# Reading a binder surface on septicolysin: worked problems

The target is septicolysin from Actinomycetes, and the sequence used here may be only one domain of it. The binder is a small designed protein of 91 residues. Every structure, contact and outcome below is a computed estimate; nothing has been measured.

Target sequence: MKLAEALARRAELTQRFQELRGRAVASARHQEGDQPDEDPGELLAEAERVAAELEELMARINATNLATEVEPGLTVTRALARRDVLRLRRDLRVDLADAGSVGQGGRFGRSEIKSVSSVDVRALRHDADALAAELRALDSRLQATNWTTEVVDG

Starting binder sequence: DEKIIKYENGMIFVRKNSIVVIFGQDGYVVSIYGDGFMVTVPEVLIGRVVSEKELTFEEAEKFIDKEIDDPEIRKTVKEALKILKEKKKRQ

The two are predicted to dock like this:
Amino acid sequence: MKLAEALARRAELTQRFQELRGRAVASARHQEGDQPDEDPGELLAEAERVAAELEELMARINATNLATEVEPGLTVTRALARRDVLRLRRDLRVDLADAGSVGQGGRFGRSEIKSVSSVDVRALRHDADALAAELRALDSRLQATNWTTEVVDG
Amino acid sequence: DEKIIKYENGMIFVRKNSIVVIFGQDGYVVSIYGDGFMVTVPEVLIGRVVSEKELTFEEAEKFIDKEIDDPEIRKTVKEALKILKEKKKRQ
Repeated sequence: MKLAEALARRAELTQRFQELRGRAVASARHQEGDQPDEDPGELLAEAERVAAELEELMARINATNLATEVEPGLTVTRALARRDVLRLRRDLRVDLADAGSVGQGGRFGRSEIKSVSSVDVRALRHDADALAAELRALDSRLQATNWTTEVVDG
Repeated sequence: DEKIIKYENGMIFVRKNSIVVIFGQDGYVVSIYGDGFMVTVPEVLIGRVVSEKELTFEEAEKFIDKEIDDPEIRKTVKEALKILKEKKKRQ
């Protein structure tokens, strides 16, 4: 199984579990003399089977990520951490640039008190663009790796 | 009906009643659920999953807007929802 297929299966099992959880909870009580909509014991048993498959698959994906490099010296595990932090660093610079932009505050004719930027908005936007480009490049390498990698035993 | 659509930074797996959107290793799922839709979004940094079911198309769009901050991922998941809406009409 390719890593990309395993990732899709993990996402599907995750949604399946949430769906079974919702159905089981909705069927936890019923009116005396009526039938329950579904058997919560059977829904719970199916949810347990899904959870077991999900655990096995998560372990195999994690083992594969640790054993696989998206480029020399950079494992998938490390690349995922770098991607997540790049997103945080980019978003901080975007948020800071937005907050530092002149378009903030109210107006009340000539009684308006002006505010001034405490930051170099143009530099922040330039840096955010560079981080976004780095993030796109890393995501592209991750996608290529997802398709070329066979999942290992966990 | 199973198809795979590859983008530079992500991919879409089209299933019978659902679509899986992968960015990096994060999976977003939209599916037909009853007379509406179910949407599942991961929170990668804290390992939490957020999911809502029995959403109208408009409610699903709002949930996607609320739960997905990345504009590219949001756009792609919304496109998956539109594809799924058209598939649902044919059923």

The site lies on helices of the target. One long stretch runs from A4 to R23 and offers small alanines (A4, A8, A11), polar residues (T14, Q15, Q18) and charged ones (E5, R10, E12, E19, R23). Beside it lie N65, then L80 with the arginines R83 and R87, and finally a stretch ending in Q143, N146 and W147. A binder therefore meets greasy patches, charges of both signs and many hydrogen-bonding groups.

The starting binder covers this surface mostly with strands and the loops between them. Its I4, K6, M11 and F13 gather around target W147, V20 and I22 lie over A8, E12 and L7, and M38 and T40 reach Q15. Each problem changes one or two binder residues in the best design so far, called the parent. The first parent is the starting binder.

## 1. D26->E

Binder D26, on strand 4, forms a salt bridge with target R83. The change keeps the negative charge and lengthens the side chain. Gain, loss or no change in predicted binding from D26->E?

Loss, and a plain one; the parent stays as it is. The model cannot place E26 with confidence, so the pairing with R83 is no longer assured. Since the charge is the same, the likely culprit is the extra length, which may not suit the space beside this arginine.

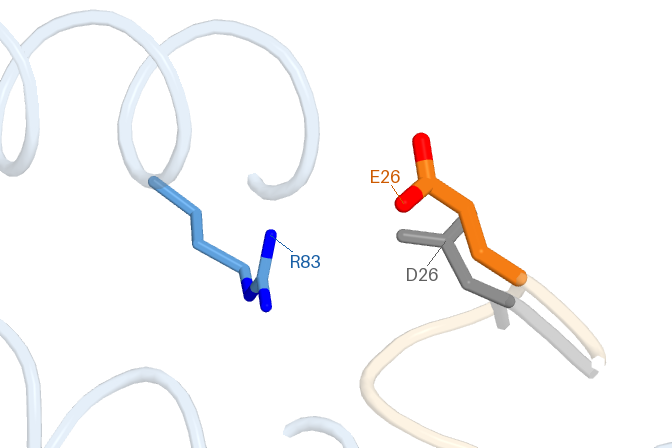
Close-up of D26->E near target R83, with the old side chain in gray, the new one in orange and the target residue in blue. Only one of the repeated predictions is pictured each time, with dashes for its possible hydrogen bonds; the discussion ignores those that don't recur across predictions.

## 2. P42->E

Binder P42, on strand 5, has no steady contact with the target. The change puts a flexible, negatively charged side chain in place of a rigid, uncharged one. Does the P42->E variant represent an improvement in predicted binding to the target?

Yes, a large improvement, and E42 is carried forward in the new parent. E42 forms a salt bridge with target R10, hydrogen-bonds to T14 and lies against both. Nearby, binder V44 now also touches R10. A negative charge facing a positive one is the probable reason: a position that did little now answers a charged residue on the target.

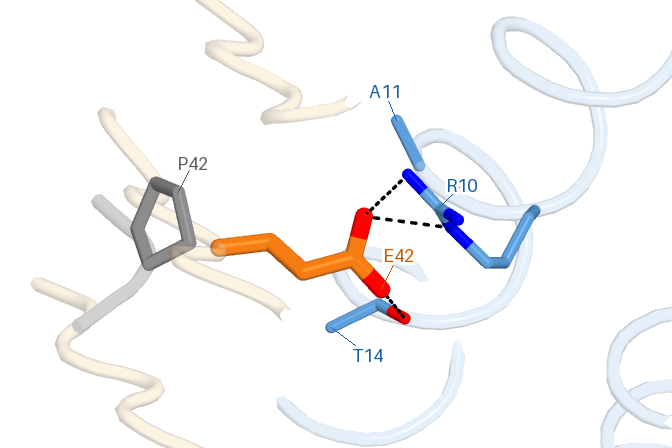
Close-up of P42->E with target residues R10, A11 and T14.

## 3. M11->A and V20->I

Binder M11, on strand 2, lies against target A4, Q143 and W147. Binder V20, on strand 3, covers A8 and E12. One change trims a long side chain to a methyl group; the other slightly enlarges a greasy one. How does the M11->A, V20->I variant compare with the parent in predicted affinity for the target?

It falls far short, so neither change is kept. A11 still touches W147 but loses A4 and Q143, while I20 keeps both of its partners. Elsewhere, binder V29 loses its backbone hydrogen bond to Q15, E42 no longer lies against T14, and V44 leaves R10. The lost surface at position 11 may contribute, but the two changes came together and the loss cannot be divided between them.

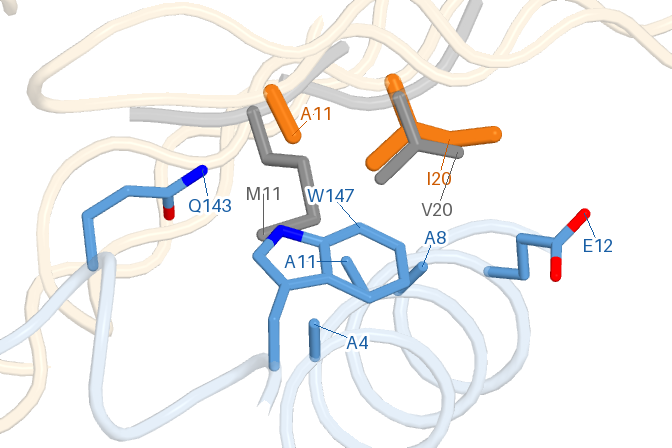
Close-up of M11->A and V20->I with target residues A4, A8, A11, E12, Q143 and W147.

## 4. I46->L

Binder I46 sits in a loop and has no steady contact with the target. Leucine is the same size and just as greasy, only branched differently. Is the I46->L variant a predicted improvement over the parent?

No, it is on par, and the parent is retained. L46 makes no steady contact either. The backbone hydrogen bond from binder F23 to target R83 disappears from the model, with no visible cost. A like-for-like swap away from the target would be expected to matter little.

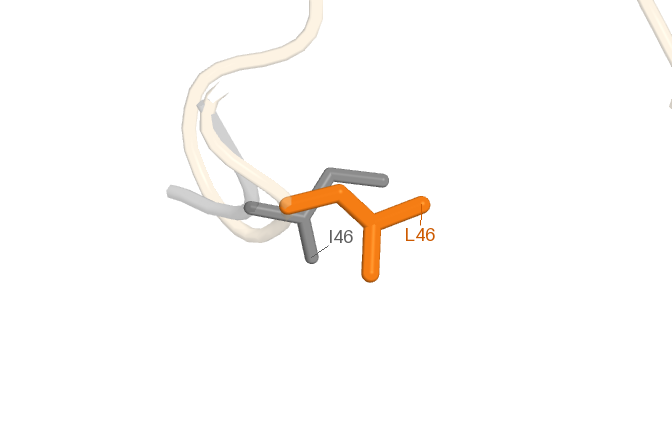
Close-up of I46->L, with no target residue close enough to be drawn.

## 5. I22->H and K53->R

Binder I22, on strand 3, lies against target L7 and A8. Binder K53, on strand 6, only grazes G22 and R23. The first change swaps a greasy side chain for a polar ring; the second keeps a positive charge. Does the binder bind the target better, by prediction, with I22->H and K53->R?

No, much worse, and the parent is unchanged. Neither new side chain has a trustworthy position in the model. A polar histidine is a poor match for leucine and alanine, which may explain part of the loss, though this variant alone cannot separate it from K53->R.

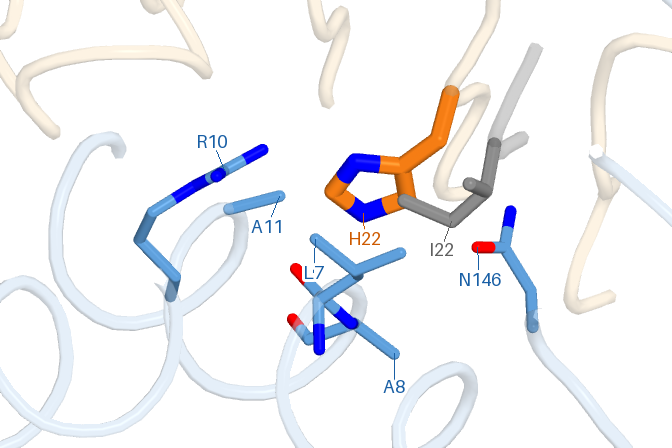
Close-up of I22->H, laid onto the earlier design's pose, with target residues L7, A8, R10, A11 and N146.

## 6. G10->L

Binder G10 is in the loop between strands 1 and 2, where its backbone hydrogen-bonds to target Q143. Leucine adds a bulky side chain where there was none. Is predicted binding better after G10->L, or not?

Not better; it is plainly worse, and G10 stays. The backbone bond to Q143 survives, so the local contact does not explain the result. Two contacts farther away vanish: Q25's hydrogen bond to N146 and V44's touch on R10. The added bulk may disturb the loop, but that is only an inference.

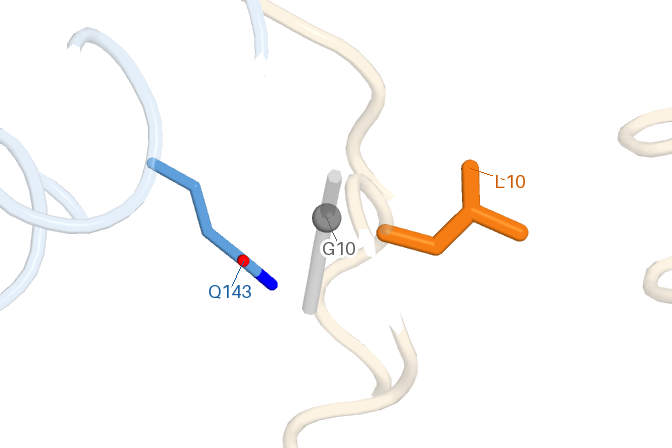
Close-up of G10->L with target residue Q143.

## 7. E42->A

In the parent, binder E42 pairs with target R10, hydrogen-bonds to T14 and lies against both. The change removes the charge and most of the side chain. Gain, loss or no change in predicted binding from E42->A?

Loss, of plain size, so the glutamate remains. A42 only brushes T14, and the salt bridge and hydrogen bond are gone. Alanine can offer R10 no charge, which is the likeliest reason. Together with P42->E, this variant tests the same position from both directions, and both results favor the acid.

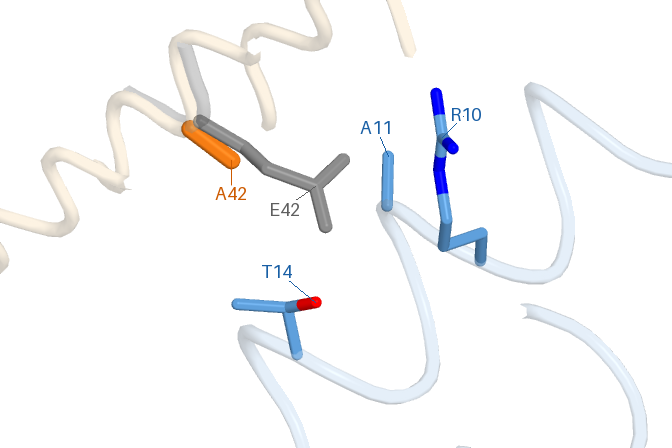
Close-up of E42->A with target residues R10, A11 and T14.

## 8. Y7->R

Binder Y7 is a loop residue whose backbone hydrogen-bonds to target Q143. The change replaces an aromatic ring with a long, positively charged chain. Does the Y7->R variant represent an improvement in predicted binding?

No; binding is neither better nor worse, and Y7 is kept. R7 has no steady contact with the target, and F23's backbone bond to R83 is missing too. The tyrosine was touching the target through its backbone and not its ring, which may be why losing the ring costs so little.

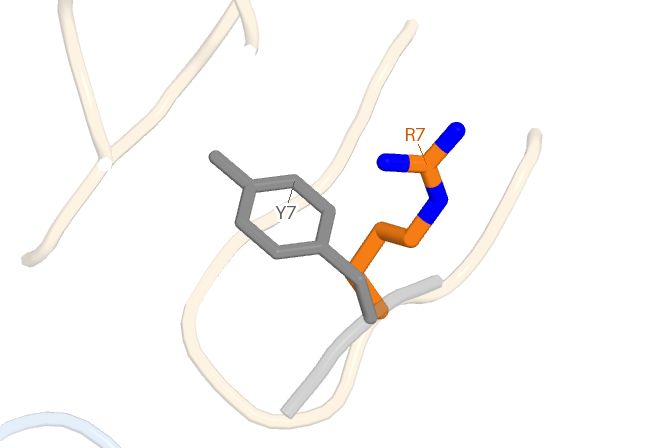
Close-up of Y7->R, with no target residue close enough to be drawn.

## 9. V20->K

Binder V20, on strand 3, lies against target A8 and E12. Lysine is longer and carries a positive charge, which could in principle attract E12. How does the V20->K variant compare with the parent in predicted affinity?

It falls far short, and V20 stays in the parent. The model gives K20 no reliable place at the interface, so the hoped-for attraction to E12 does not show up. A charged chain is costly to bury beside an alanine, and that probably outweighs the nearby acid.

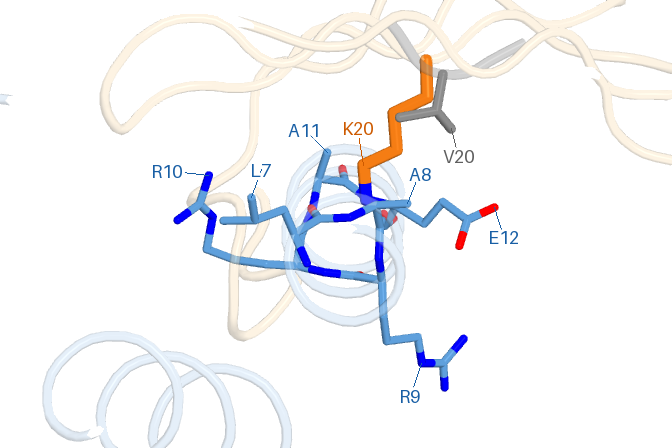
Close-up of V20->K, laid onto the earlier design's pose, with target residues L7, A8, R9, R10, A11 and E12.

## 10. G27->S and V49->L

Binder G27, on strand 4, barely reaches target R10 and A11. Binder V49, on strand 6, lies against T14 and Q18. Both changes add size. Is the G27->S, V49->L variant a predicted improvement over the parent?

No, it is a long step backward, and both changes are dropped. S27 now lies against A11, but L49 keeps only T14 and loses Q18. Binder I22 also leaves A8, Q25 loses N146, and V29 loses its backbone bond to Q15. The added bulk may shift the strands slightly; which change is responsible remains open.

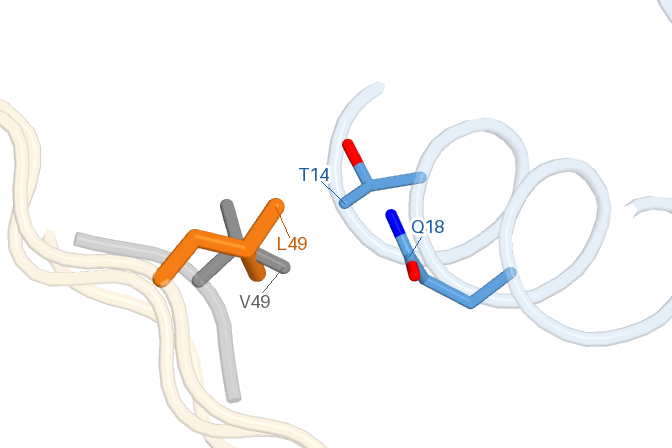
Close-up of V49->L with target residues T14 and Q18.

## 11. R15->H and T40->Y

Binder R15, in a loop, forms a salt bridge with target E12. Binder T40, on strand 5, lies against Q15 and hydrogen-bonds to it. One change shortens a charged side chain; the other puts a large ring in place of a small polar group. Does the binder bind better, by prediction, with R15->H and T40->Y?

No, much worse, so the parent keeps R15 and T40. Neither new residue can be placed with confidence. Histidine carries a full positive charge less dependably than arginine, which could weaken the pairing with E12, but the large tyrosine may be just as much to blame.

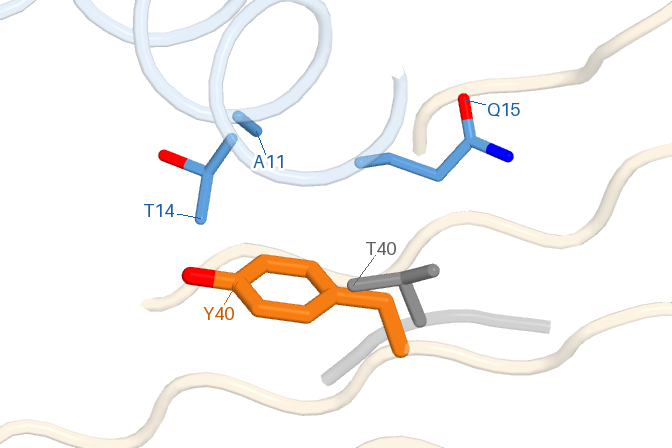
Close-up of T40->Y with target residues A11, T14 and Q15.

## 12. I22->F and Q25->E

Binder I22 lies against target L7 and A8. Binder Q25, in the next loop, touches L7 and L80, hydrogen-bonds to N65 and N146, and makes a backbone hydrogen bond to R10. The first change enlarges a greasy side chain; the second turns a neutral amide into an acid. Is predicted binding better after I22->F and Q25->E, or not?

Not better; it is far worse, and neither change is kept. Both new side chains lack a dependable position. F22 is still greasy, so greasiness alone does not rescue this variant; its greater size may be a problem. The new charge at position 25 is an equally open suspect.

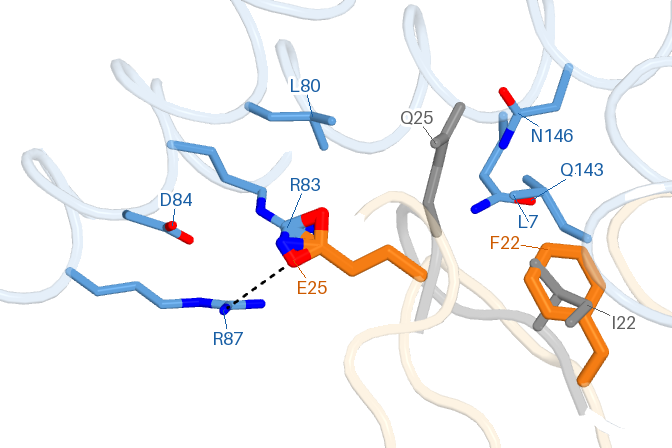
Close-up of I22->F and Q25->E with target residues L7, L80, R83, D84, R87, Q143 and N146.

## 13. N9->Y

Binder N9, a loop residue, lies against target D139, and its side chain hydrogen-bonds to the backbone of S140. Tyrosine offers a much larger ring. Gain, loss or no change in predicted binding from N9->Y?

No change, so N9 stays. Y9 lies against R136, D139 and S140 but gives up the hydrogen bond. The broader contact and the lost bond may roughly cancel.

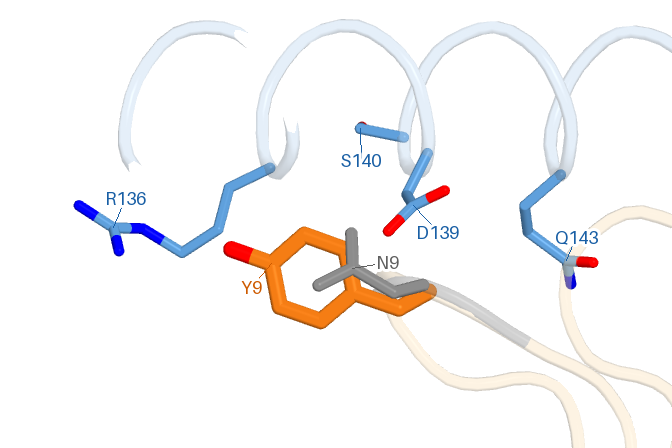
Close-up of N9->Y with target residues R136, D139, S140 and Q143.

## 14. V29->N and E42->Y

Binder V29, on strand 4, lies against target A11 and Q15 and makes a backbone hydrogen bond to Q15. Binder E42 has its salt bridge with R10 and its hydrogen bond to T14. The changes make a greasy residue polar and an acidic one aromatic. Does the V29->N, E42->Y variant represent an improvement in predicted binding?

No, a large regression, and the parent stands. N29 keeps only its touch on Q15, while Y42 lies against R10 without the salt bridge or any contact with T14. M38 gains a backbone bond to Q15 but leaves Q18; Q25 loses N146 and V44 loses R10. The missing negative charge at 42 fits the result, though V29->N may add to it.

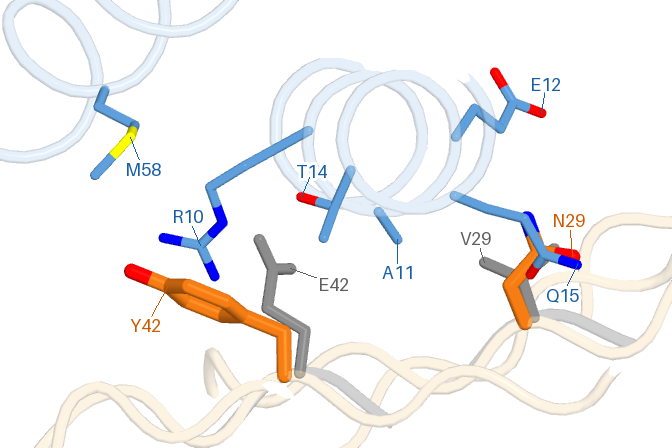
Close-up of V29->N and E42->Y with target residues R10, A11, E12, T14, Q15 and M58.

## 15. S31->Q

Binder S31, on strand 4, hydrogen-bonds to target Q15. Glutamine is also polar but much longer. How does the S31->Q variant compare with the parent in predicted affinity?

It falls far short, and S31 is retained. Q31 lies against Q15 and hydrogen-bonds to E19, so its own contacts look no poorer. Around it, however, Q25 loses N146, M38 leaves Q18 and E42 no longer lies against T14. The longer side chain may crowd its neighbors, yet the contacts do not fully account for so large a loss.

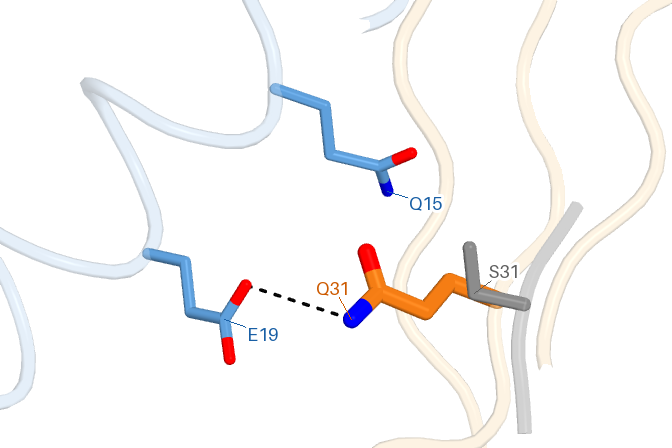
Close-up of S31->Q with target residues Q15 and E19.

## 16. K53->R

Binder K53, on strand 6, only grazes target G22 and R23. This change, seen earlier beside I22->H, now stands alone. Is the K53->R variant a predicted improvement over the parent?

No, it is on par, and K53 remains. R53 lies against G22 and its side chain hydrogen-bonds to that residue's backbone, while Q25 loses its bond to N146. Both side chains are positively charged, so a small effect is unsurprising. The result also suggests that I22->H accounts for most of the earlier loss.

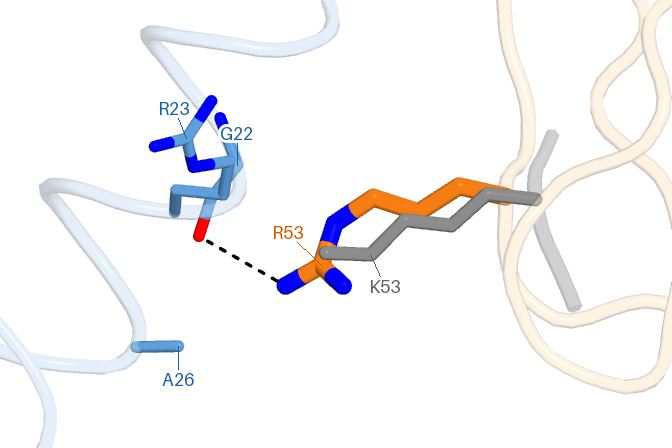
Close-up of K53->R with target residues G22, R23 and A26.

## 17. M11->S and Q25->N

Binder M11 lies against target A4, Q143 and W147. Binder Q25 touches L7 and L80, hydrogen-bonds to N65 and N146, and makes a backbone bond to R10. Both changes shorten the side chain, and the first also makes it polar. Does the binder bind better, by prediction, with M11->S and Q25->N?

Yes, plainly better, and both changes enter the new parent. S11 hydrogen-bonds to Q143 and W147 and still lies against W147. N25 keeps N65, L80 and the backbone bond to R10, but lets go of L7 and N146. Binder E8 now touches S140. Serine can hydrogen-bond where methionine offers little, a plausible source of the gain, but the pair must share the credit.

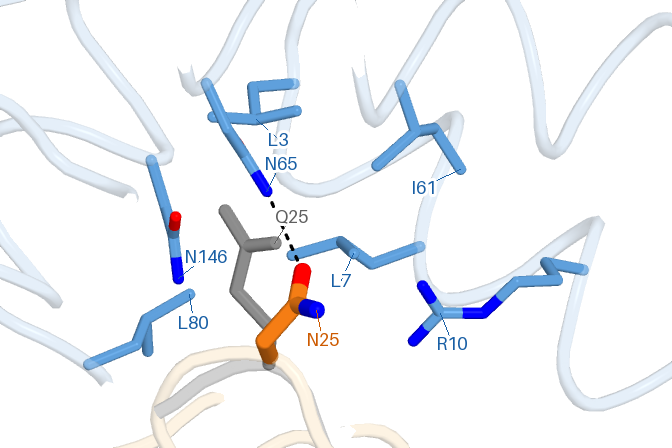
Close-up of Q25->N with target residues L3, L7, R10, I61, N65, L80 and N146.

## 18. Y33->W and V49->I

Binder Y33, in a loop, lies against target E19. Binder V49 lies against T14 and Q18. Both changes enlarge the side chain. Is predicted binding better after Y33->W and V49->I, or not?

Not better; it is far worse, and the parent is untouched. W33 keeps E19 and adds R23, while I49 keeps T14 but loses Q18, as L49 did. Extra size at position 49 may be poorly tolerated, but each time it was tried alongside another change.

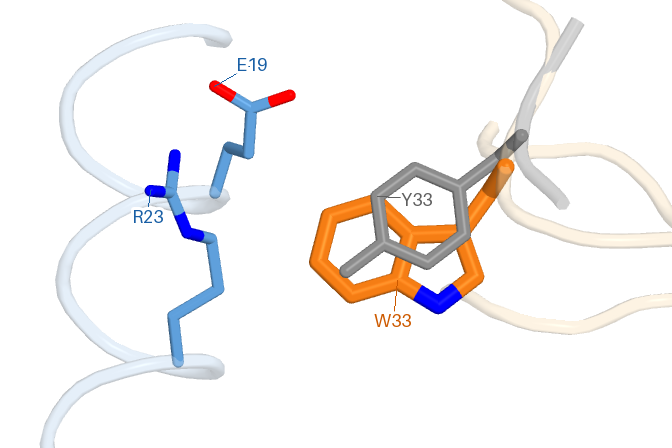
Close-up of Y33->W with target residues E19 and R23.

## The final design

The best design is the parent left standing: the starting binder with P42->E, M11->S and Q25->N. It is predicted to bind far better than the start.

Final binder sequence: DEKIIKYENGSIFVRKNSIVVIFGNDGYVVSIYGDGFMVTVEEVLIGRVVSEKELTFEEAEKFIDKEIDDPEIRKTVKEALKILKEKKKRQ

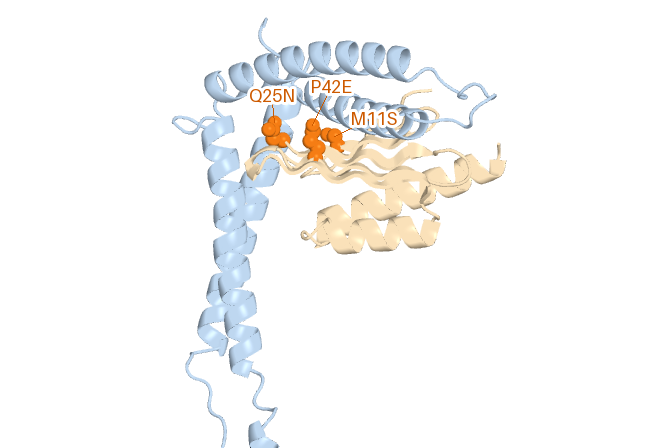
The whole final complex, with the target in pale blue, the binder in pale orange and the side chains that differ from the start as orange spheres.

## What this target wants from a binder

The predictions favor a binder that answers the target's charges precisely. Opposite target R10, position 42 wants an acid: glutamate beats both proline and alanine. Opposite R83, position 26 favors aspartate over the longer glutamate. R15 faces E12 in the same spirit, though its only test came with a second change.

Over L7, A8 and E12, strand 3 favors modest greasy side chains. V20 should not become lysine, and I22 appears to resist histidine; phenylalanine there was tried only alongside Q25->E. Near Q15, position 31 favors small serine over glutamine. V29, T40 and V49 look worth keeping for their contacts with A11, T14, Q15 and Q18, but they were tested only in pairs.

Around Q143, N146 and W147, the predictions favor serine at 11 together with asparagine at 25, without showing which matters more. Glycine at 10 is better left without a side chain. Positions 7, 9, 46 and 53 tolerate the single changes tried, so they offer freedom but little demonstrated gain.

What to avoid is a charge set against the alanine patch, the loss of the acid facing R10, and added length or bulk where a small residue already fits. New contacts alone are no guarantee: glutamine at 31 gains a partner and is still predicted to bind far worse.